# Side-chain replacements in a minibinder against an archaeal Mrr domain protein

The target is an archaeal protein containing a type IV restriction endonuclease Mrr domain, and the binder has 66 residues.

Target sequence: MDANEKILLLVKEKGPVLPVQLSKEIDDNILMTSARLSELSSKKQIKISYVKIGGSPLYYFPGQEHMLQNFSENLHEKEKKAYEMLKQNKILRDSSQEPVIRVALREIKDFAVPLQVSYEHKNEIFWKWYLFDSKDAQSLIKEILSKKEDIKKPELPPKKAIPIQEKIEEQKKQPEQKPQEYKKPEIMQHDRPTEKLKEEIKKEPVKKTIKTDKNAFLNKIHNFLDKNKIKITEKYEVKKNSEMDFIVELETSIGNIKYFCKSKNKKKINDADLSTASIQAQSKNLPLLFLTNGILTKKASTMLNNEFKNIKFKAI

Starting binder: HSFYKEGYYVLLMYSDGKYLYVLVETEDGNQYLYIPPIDENTTEEDIEDILEDILDEVEDYEEELQ

Here is the predicted structure of the unmutated complex.
Amino acid sequence: MDANEKILLLVKEKGPVLPVQLSKEIDDNILMTSARLSELSSKKQIKISYVKIGGSPLYYFPGQEHMLQNFSENLHEKEKKAYEMLKQNKILRDSSQEPVIRVALREIKDFAVPLQVSYEHKNEIFWKWYLFDSKDAQSLIKEILSKKEDIKKPELPPKKAIPIQEKIEEQKKQPEQKPQEYKKPEIMQHDRPTEKLKEEIKKEPVKKTIKTDKNAFLNKIHNFLDKNKIKITEKYEVKKNSEMDFIVELETSIGNIKYFCKSKNKKKINDADLSTASIQAQSKNLPLLFLTNGILTKKASTMLNNEFKNIKFKAI
Amino acid sequence: HSFYKEGYYVLLMYSDGKYLYVLVETEDGNQYLYIPPIDENTTEEDIEDILEDILDEVEDYEEELQ
């Protein structure tokens, strides 16, 4: 029986083990045993714990994850506290935790599953006990999110018949929401963090983003612009490898025409994508050229044909 | 039930009539839970569009983490 097969059988039989425990069983030195464990782990035949005992991880067989609880006493004090809180409650809201616990939750990766939760346009982290059922987790998270909302929504049951919603919507919430979103005038920070000065940044070569599959979109954009003799005058990176804005010039028989060019690496372009890009172009007093490797949704196509006839959309 | 779509595992997807619940896992094991609103007029085509938007947002977020 070869040594790797013997190690697999021992890990399956004994559960989470240290290399030193296996080296004694197979009568081999610990360095060779650790190397074999690494090889088996790289082949995904066994798993490695994040919890360490004396600086060494545990090695365990798929399906033995629950046995890692037996090593909770090897967690540092703050990690142990976070572990017990999460085991008890099953779900912890990251924003409600003390900073020390928030750090500790990020360190107990064997036991704490981070969930990026998007609800009502807000993103936040919830922590799930790793053995807690995912459907039960979703239900409990929804309850946590809804309790706060339920308290606020039913203020005046029948009074909603009055145009309070209409009035509120018209009053401050609209200005506050709309201006804040468009003003994200932290867009100013978007612009201000040298985005306005990014005229120099456009000298930055696309070459920084070389050679990965992610750069294929930028290459397609470059090729399209070059093929159509469209000159880039300014360039702004919005999201790495997925969204890039340009100011471009198209030479015509009656002069140069500037466009705000939005390029977006996305499979489907929805109506919100078009609306956002249109507002950005309008704020710069430029017509919009929208480039993507994707297609329009039905709603976006209808919007383009009916409301945004001055948008040039091109799937590349 | 779970399924694989566009490089991501959709571990759970179901509706309670007012919301769609979508749990997505990346190959790196990062998990995302989306709870977009729906209503009685929401079609299967609309749900697929919502799912694709979710997967695009996950992709964008994952790129920002790099």

The binder's fourth strand pairs with a target strand, as residues 31, 33 and 35 form backbone hydrogen bonds to target Gln116 and Ser118. Neighboring side chains meet the target helix bearing Lys135, Gln138 and Lys142, while Glu6 and Glu52 pair with target lysines.

All structures and binding effects here are computed, not measured. Each step modifies the baseline, the best design so far. Residues belong to the binder unless assigned to the target.

## Step 1: p.Asp56Ser and p.Asp60Lys

In the starting design, these replacements seem unfavorable to predicted binding. On the binder's helix, Asp56 grazes target Lys266 and Lys267, while Asp60 has no steady partner. Losing negative charge near lysines may hurt, but the variant has no reliable pose in which to check this. Both are discarded.

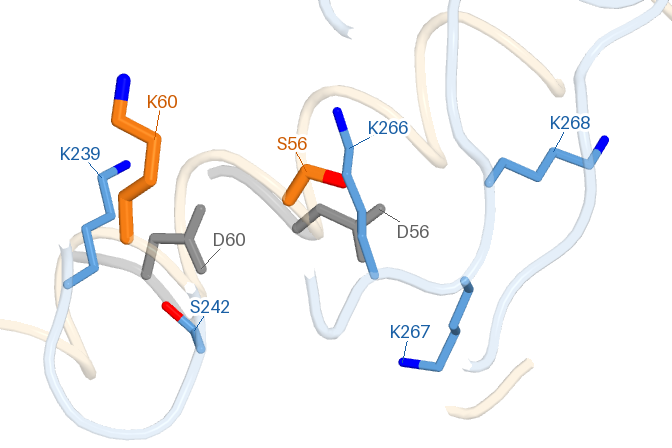
p.Asp56Ser and p.Asp60Lys are overlaid on the earlier pose near target Lys239, Lys266 and Lys267, with old side chains gray, new ones orange and target residues blue. The close-ups each come from a single predicted structure, whose polar contacts are dashed; the text counts only contacts that most of the models share.

## Step 2: p.Glu6Gln and p.Gln66Trp

Predicted affinity following these replacements turns out lower. Loop residue Glu6 forms a salt bridge with target Lys267, which neutral glutamine cannot reproduce, and terminal Gln66 has no lasting contact. The variant's placement is again uncertain, so neither change can be blamed individually. The baseline stands.

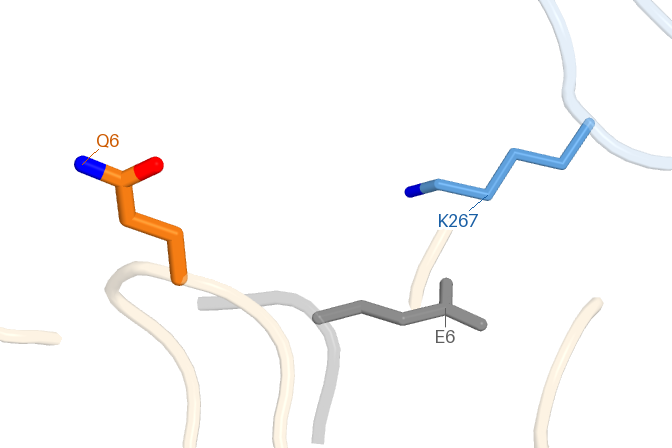
p.Glu6Gln is overlaid on the earlier pose beside target Lys267.

## Step 3: p.Tyr61Arg

With p.Tyr61Arg applied, binding is predicted to be enhanced. On the helix, Tyr61 hydrogen-bonds to target Gln116, whereas Arg61 rests against target Asn123. The binder shifts, and Asp46 gains a salt bridge to target Lys299. A long, flexible polar side chain may suit this surface, though the benefit could be indirect. This becomes the baseline.

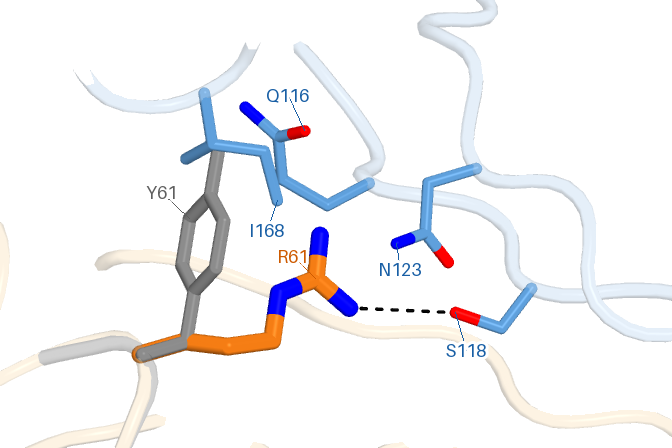
p.Tyr61Arg is shown near target Gln116, Ser118 and Asn123, with the old binder overlaid on the new pose.

## Step 4: p.Leu12Asn and p.Gln31Leu

With this pair, the modelled binder appears to hold the target more tightly. On strand 2, Leu12 lies against target Ser134 and Lys135; Asn12 keeps the lysine contact and hydrogen-bonds to target Gln138. Leu31 preserves glutamine's backbone bond and its contact with target Leu115, and also reaches target Lys128.

The pose adjusts, with Tyr19 now hydrogen-bonding to target Glu120. Each replacement plausibly matches its surroundings, one polar and one nonpolar, but their contributions are not separated. Both are carried forward.

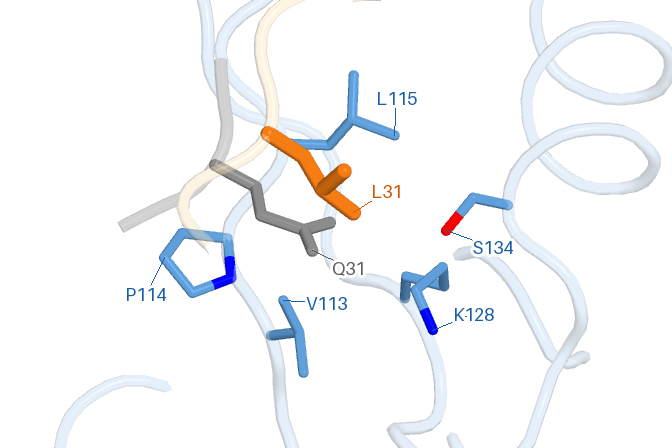
p.Gln31Leu is shown beside target Val113, Leu115 and Lys128.

## Step 5: p.Asn12Phe and p.Glu45Asp

For these replacements, the computed binding verdict is strongly unfavorable. Phe12 touches target Lys135 and Gln138 but cannot form asparagine's hydrogen bond. Tyr14 loses its contacts, and Tyr19 its bond to target Glu120. On the helix, Asp45 gives up only a glancing contact with target Lys298, so the bulky ring is the likelier cause. Neither is kept.

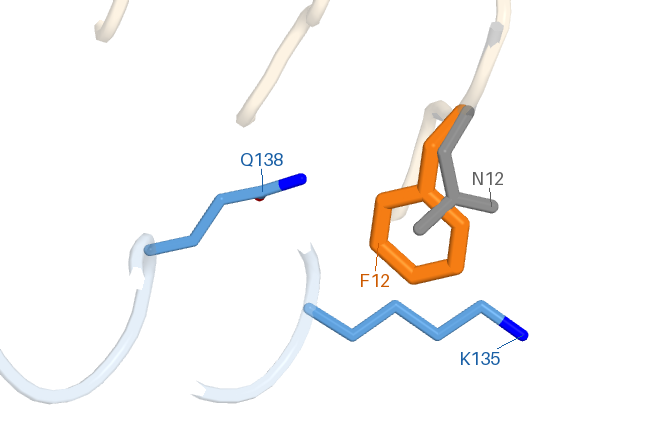
p.Asn12Phe is shown near target Lys135 and Gln138, with the old binder overlaid on the new pose.

## Step 6: p.Glu63Gln and p.Glu64Ile

The sequence containing these replacements is predicted to bind about as tightly as the baseline. Both lie at the helix's end without steady target contacts before or after, which probably explains the tolerance. The baseline is retained.

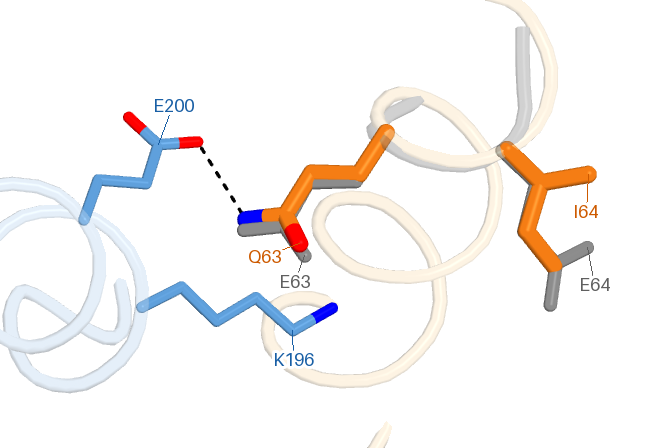
p.Glu63Gln and p.Glu64Ile are shown with target Lys196 and Glu200, with the old binder overlaid on the new pose.

## Step 7: p.Leu31Asn

Placed in the baseline, p.Leu31Asn seems highly unfavorable to predicted binding. Asn31 keeps the backbone bond and still touches target Leu115, but no longer reaches target Lys128. Leu33 also loses contact with target Leu115. This single replacement suggests that strand pairing needs support from a nonpolar side chain here, consistent with step 4. Leu31 stays.

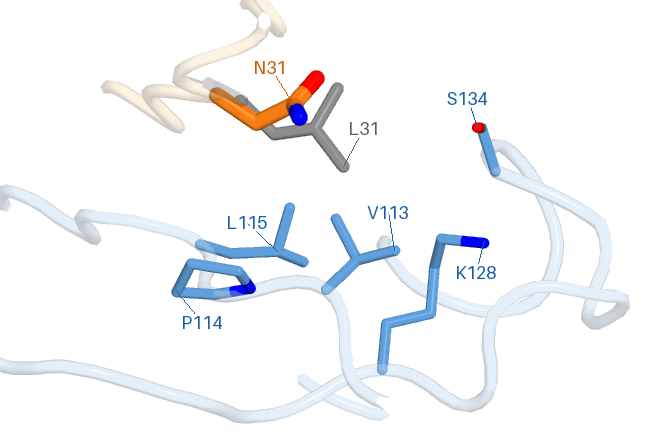
p.Leu31Asn is shown beside target Val113, Leu115 and Lys128.

## Step 8: p.Leu11Ile and p.Asp60Glu

Computed affinity following this pair turns out essentially unchanged. On strand 2, either isomer merely brushes target Ser134 and Lys135. In this baseline Asp60 forms a salt bridge to target Lys239, which the longer Glu60 only skims, so that bridge appears dispensable. Neither replacement is adopted.

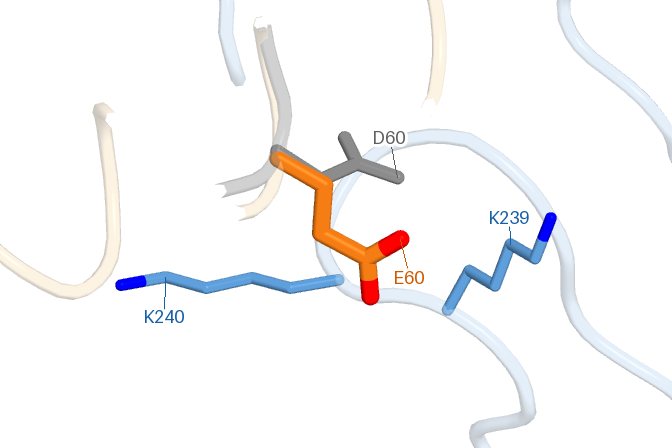
p.Asp60Glu is shown near target Lys239 and Lys240, with the old binder overlaid on the new pose.

## Step 9: p.Glu6Gly and p.Tyr34Phe

With these replacements applied, binding is expected to be maintained. Glu6 has already lost its starting salt bridge, and glycine likewise has no partner. On strand 4, Phe34 lies against target Ser118 as tyrosine does, suggesting that the hydroxyl is unnecessary. The baseline is unchanged.

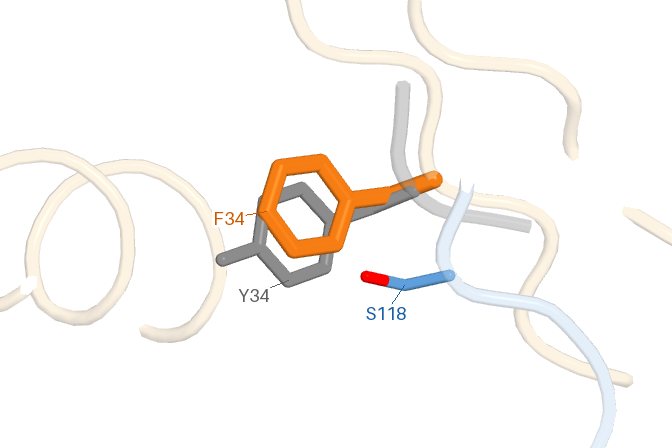
p.Tyr34Phe is shown beside target Ser118.

## Step 10: p.Glu52Leu

With p.Glu52Leu, the modelled binder appears to bind about as tightly. Helix residue Glu52 now only grazes target Lys268, and leucine makes no steady contact. Asp53 and Asp60 lose contacts with target Asn270 and Lys239, respectively, at no evident cost. Glu52 remains.

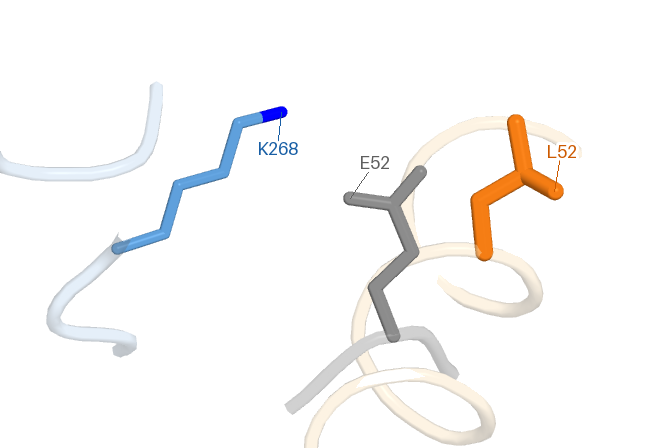
p.Glu52Leu is shown near target Lys268.

## Step 11: p.Leu11Gln and p.Ile35Leu

For this pair, the predicted binding verdict is strongly unfavorable. Position 11 stays marginal to the interface. Leu35 retains isoleucine's backbone bond to target Ser118 and contact with target Tyr119, and Glu57 even gains a salt bridge to target Lys239. The contacts do not explain the loss. Glutamine might destabilize the binder's sheet, or isoleucine's branching might better support the strand's end. Both are discarded.

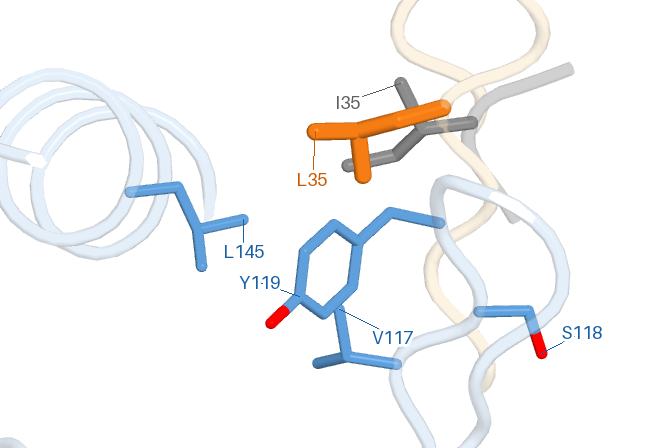
p.Ile35Leu is shown among target Val117, Ser118, Tyr119 and Leu145.

## Step 12: p.Asp16Gln and p.Tyr19Phe

The sequence containing these loop replacements has roughly unchanged predicted affinity. Gln16 hydrogen-bonds to target Lys142, which aspartate only brushes. Phe19, lacking the hydroxyl, loses the bond to target Glu120 and also leaves target Tyr119. Gain and loss may cancel, or both may be minor. Neither is kept.

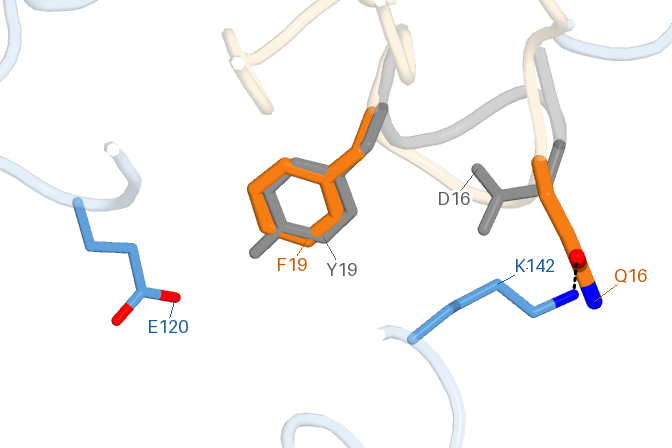
p.Asp16Gln and p.Tyr19Phe are shown near target Glu120 and Lys142, with the old binder overlaid on the new pose.

## Step 13: p.Leu33Val and p.Asp60Lys

In the baseline, these replacements seem inconsequential for computed binding. The smaller Val33 keeps its backbone bonds and touches target Val117, but loses target Leu115, Gln138 and Ile141. Lys60 forfeits the bridge to target Lys239. Although this suggests tolerance at both positions, the binder adopts a different pose, which complicates the comparison. The baseline stands.

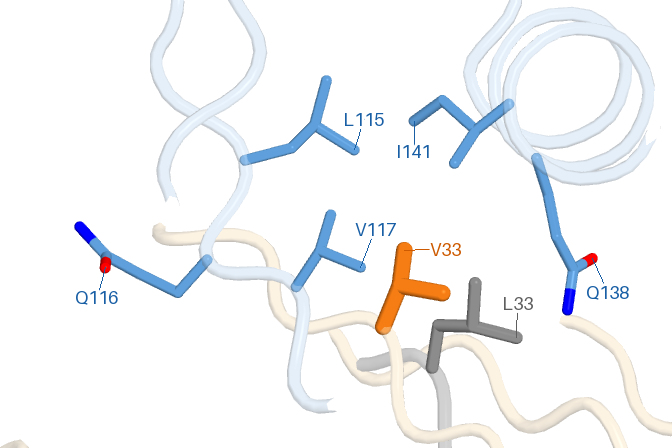
p.Leu33Val is shown among target Leu115, Val117, Gln138 and Ile141.

## Step 14: p.Tyr14Glu

Predicted affinity following p.Tyr14Glu turns out higher. On strand 2, Tyr14 rests against target Gln138 and Lys142, whereas Glu14 only skims the glutamine. Direct contacts therefore do not account for the gain. Removing the ring may let the binder settle, or negative charge may suit the nearby target lysines. This becomes the baseline.

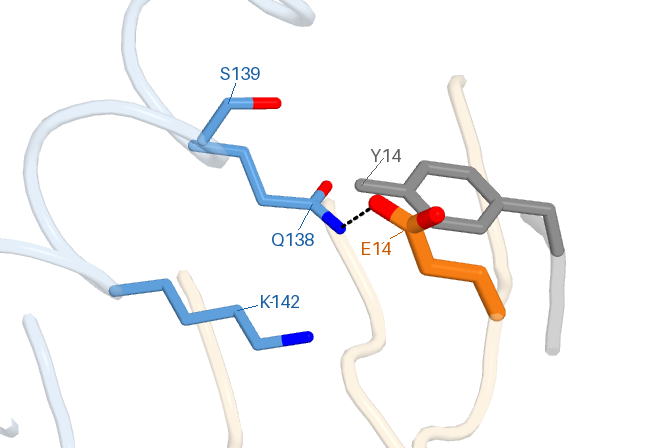
p.Tyr14Glu is shown near target Gln138, Ser139 and Lys142.

## Step 15: p.Val24Ile

With p.Val24Ile applied, modelled binding is maintained. Neither side chain reaches the target from strand 3, and the added carbon is apparently accommodated. Val24 stays.

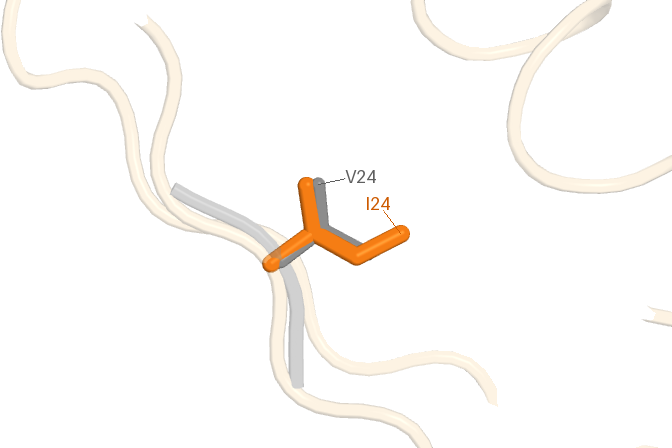
p.Val24Ile is shown with the old binder overlaid on the new pose and no target residue close enough to draw.

## Step 16: p.Lys5Arg

With p.Lys5Arg, the binder is predicted to bind just as tightly. This strand 1 position keeps its charge and has no steady target contact either way. The pose differs, for reasons the contacts do not reveal. Lys5 stays.

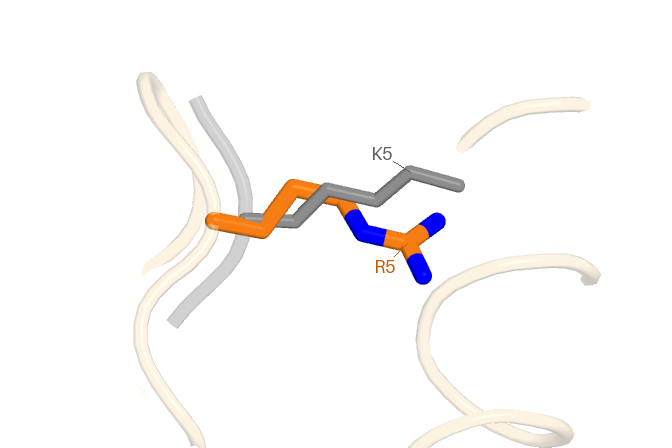
p.Lys5Arg is shown with the old binder overlaid on the new pose and no target residue nearby.

## The resulting design

The best design comes from step 14 and carries p.Leu12Asn, p.Tyr14Glu, p.Gln31Leu and p.Tyr61Arg. It is predicted to bind far better than the start, with a confidently modelled interface.

Final binder: HSFYKEGYYVLNMESDGKYLYVLVETEDGNLYLYIPPIDENTTEEDIEDILEDILDEVEDREEELQ

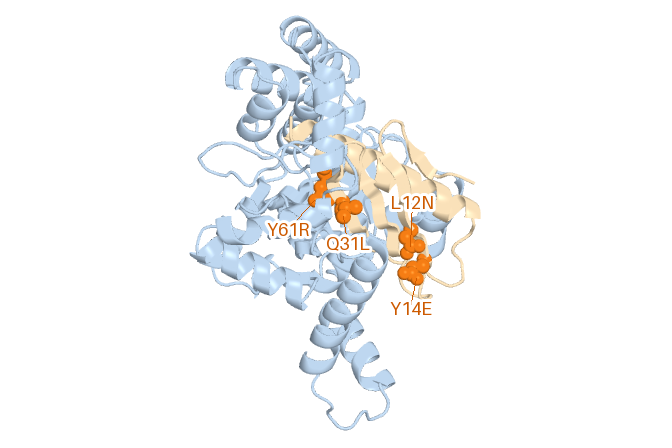
The final complex shows the target in pale blue, the binder in pale orange and the side chains that differ from the start as orange spheres.

## What the target wants from a binder

The predictions favor a strand, residues 31 to 35, paired with target Gln116 and Ser118. It is supported by nonpolar side chains: Leu31 against target Leu115 and Lys128, Leu33 against target Val117 and Ile141, and Ile35 against target Tyr119. Valine at 33 and phenylalanine at 34 appear tolerable.

Around this strand, they favor polar residues. Asn12 hydrogen-bonds to target Gln138, glutamate is preferred to tyrosine at 14, and Arg61 hydrogen-bonds to target Gln116 and Ser118 in the final model. Asp16, Asp46, Asp53 and Glu63 pair with target Lys142, Lys299, Lys266 and Lys214, respectively, although those at 16 and 63 appear replaceable.

The clearest thing to avoid is a short polar side chain at 31. The predictions also discourage phenylalanine at 12 and the combination of Gln11 with Leu35, though that evidence comes only from paired replacements.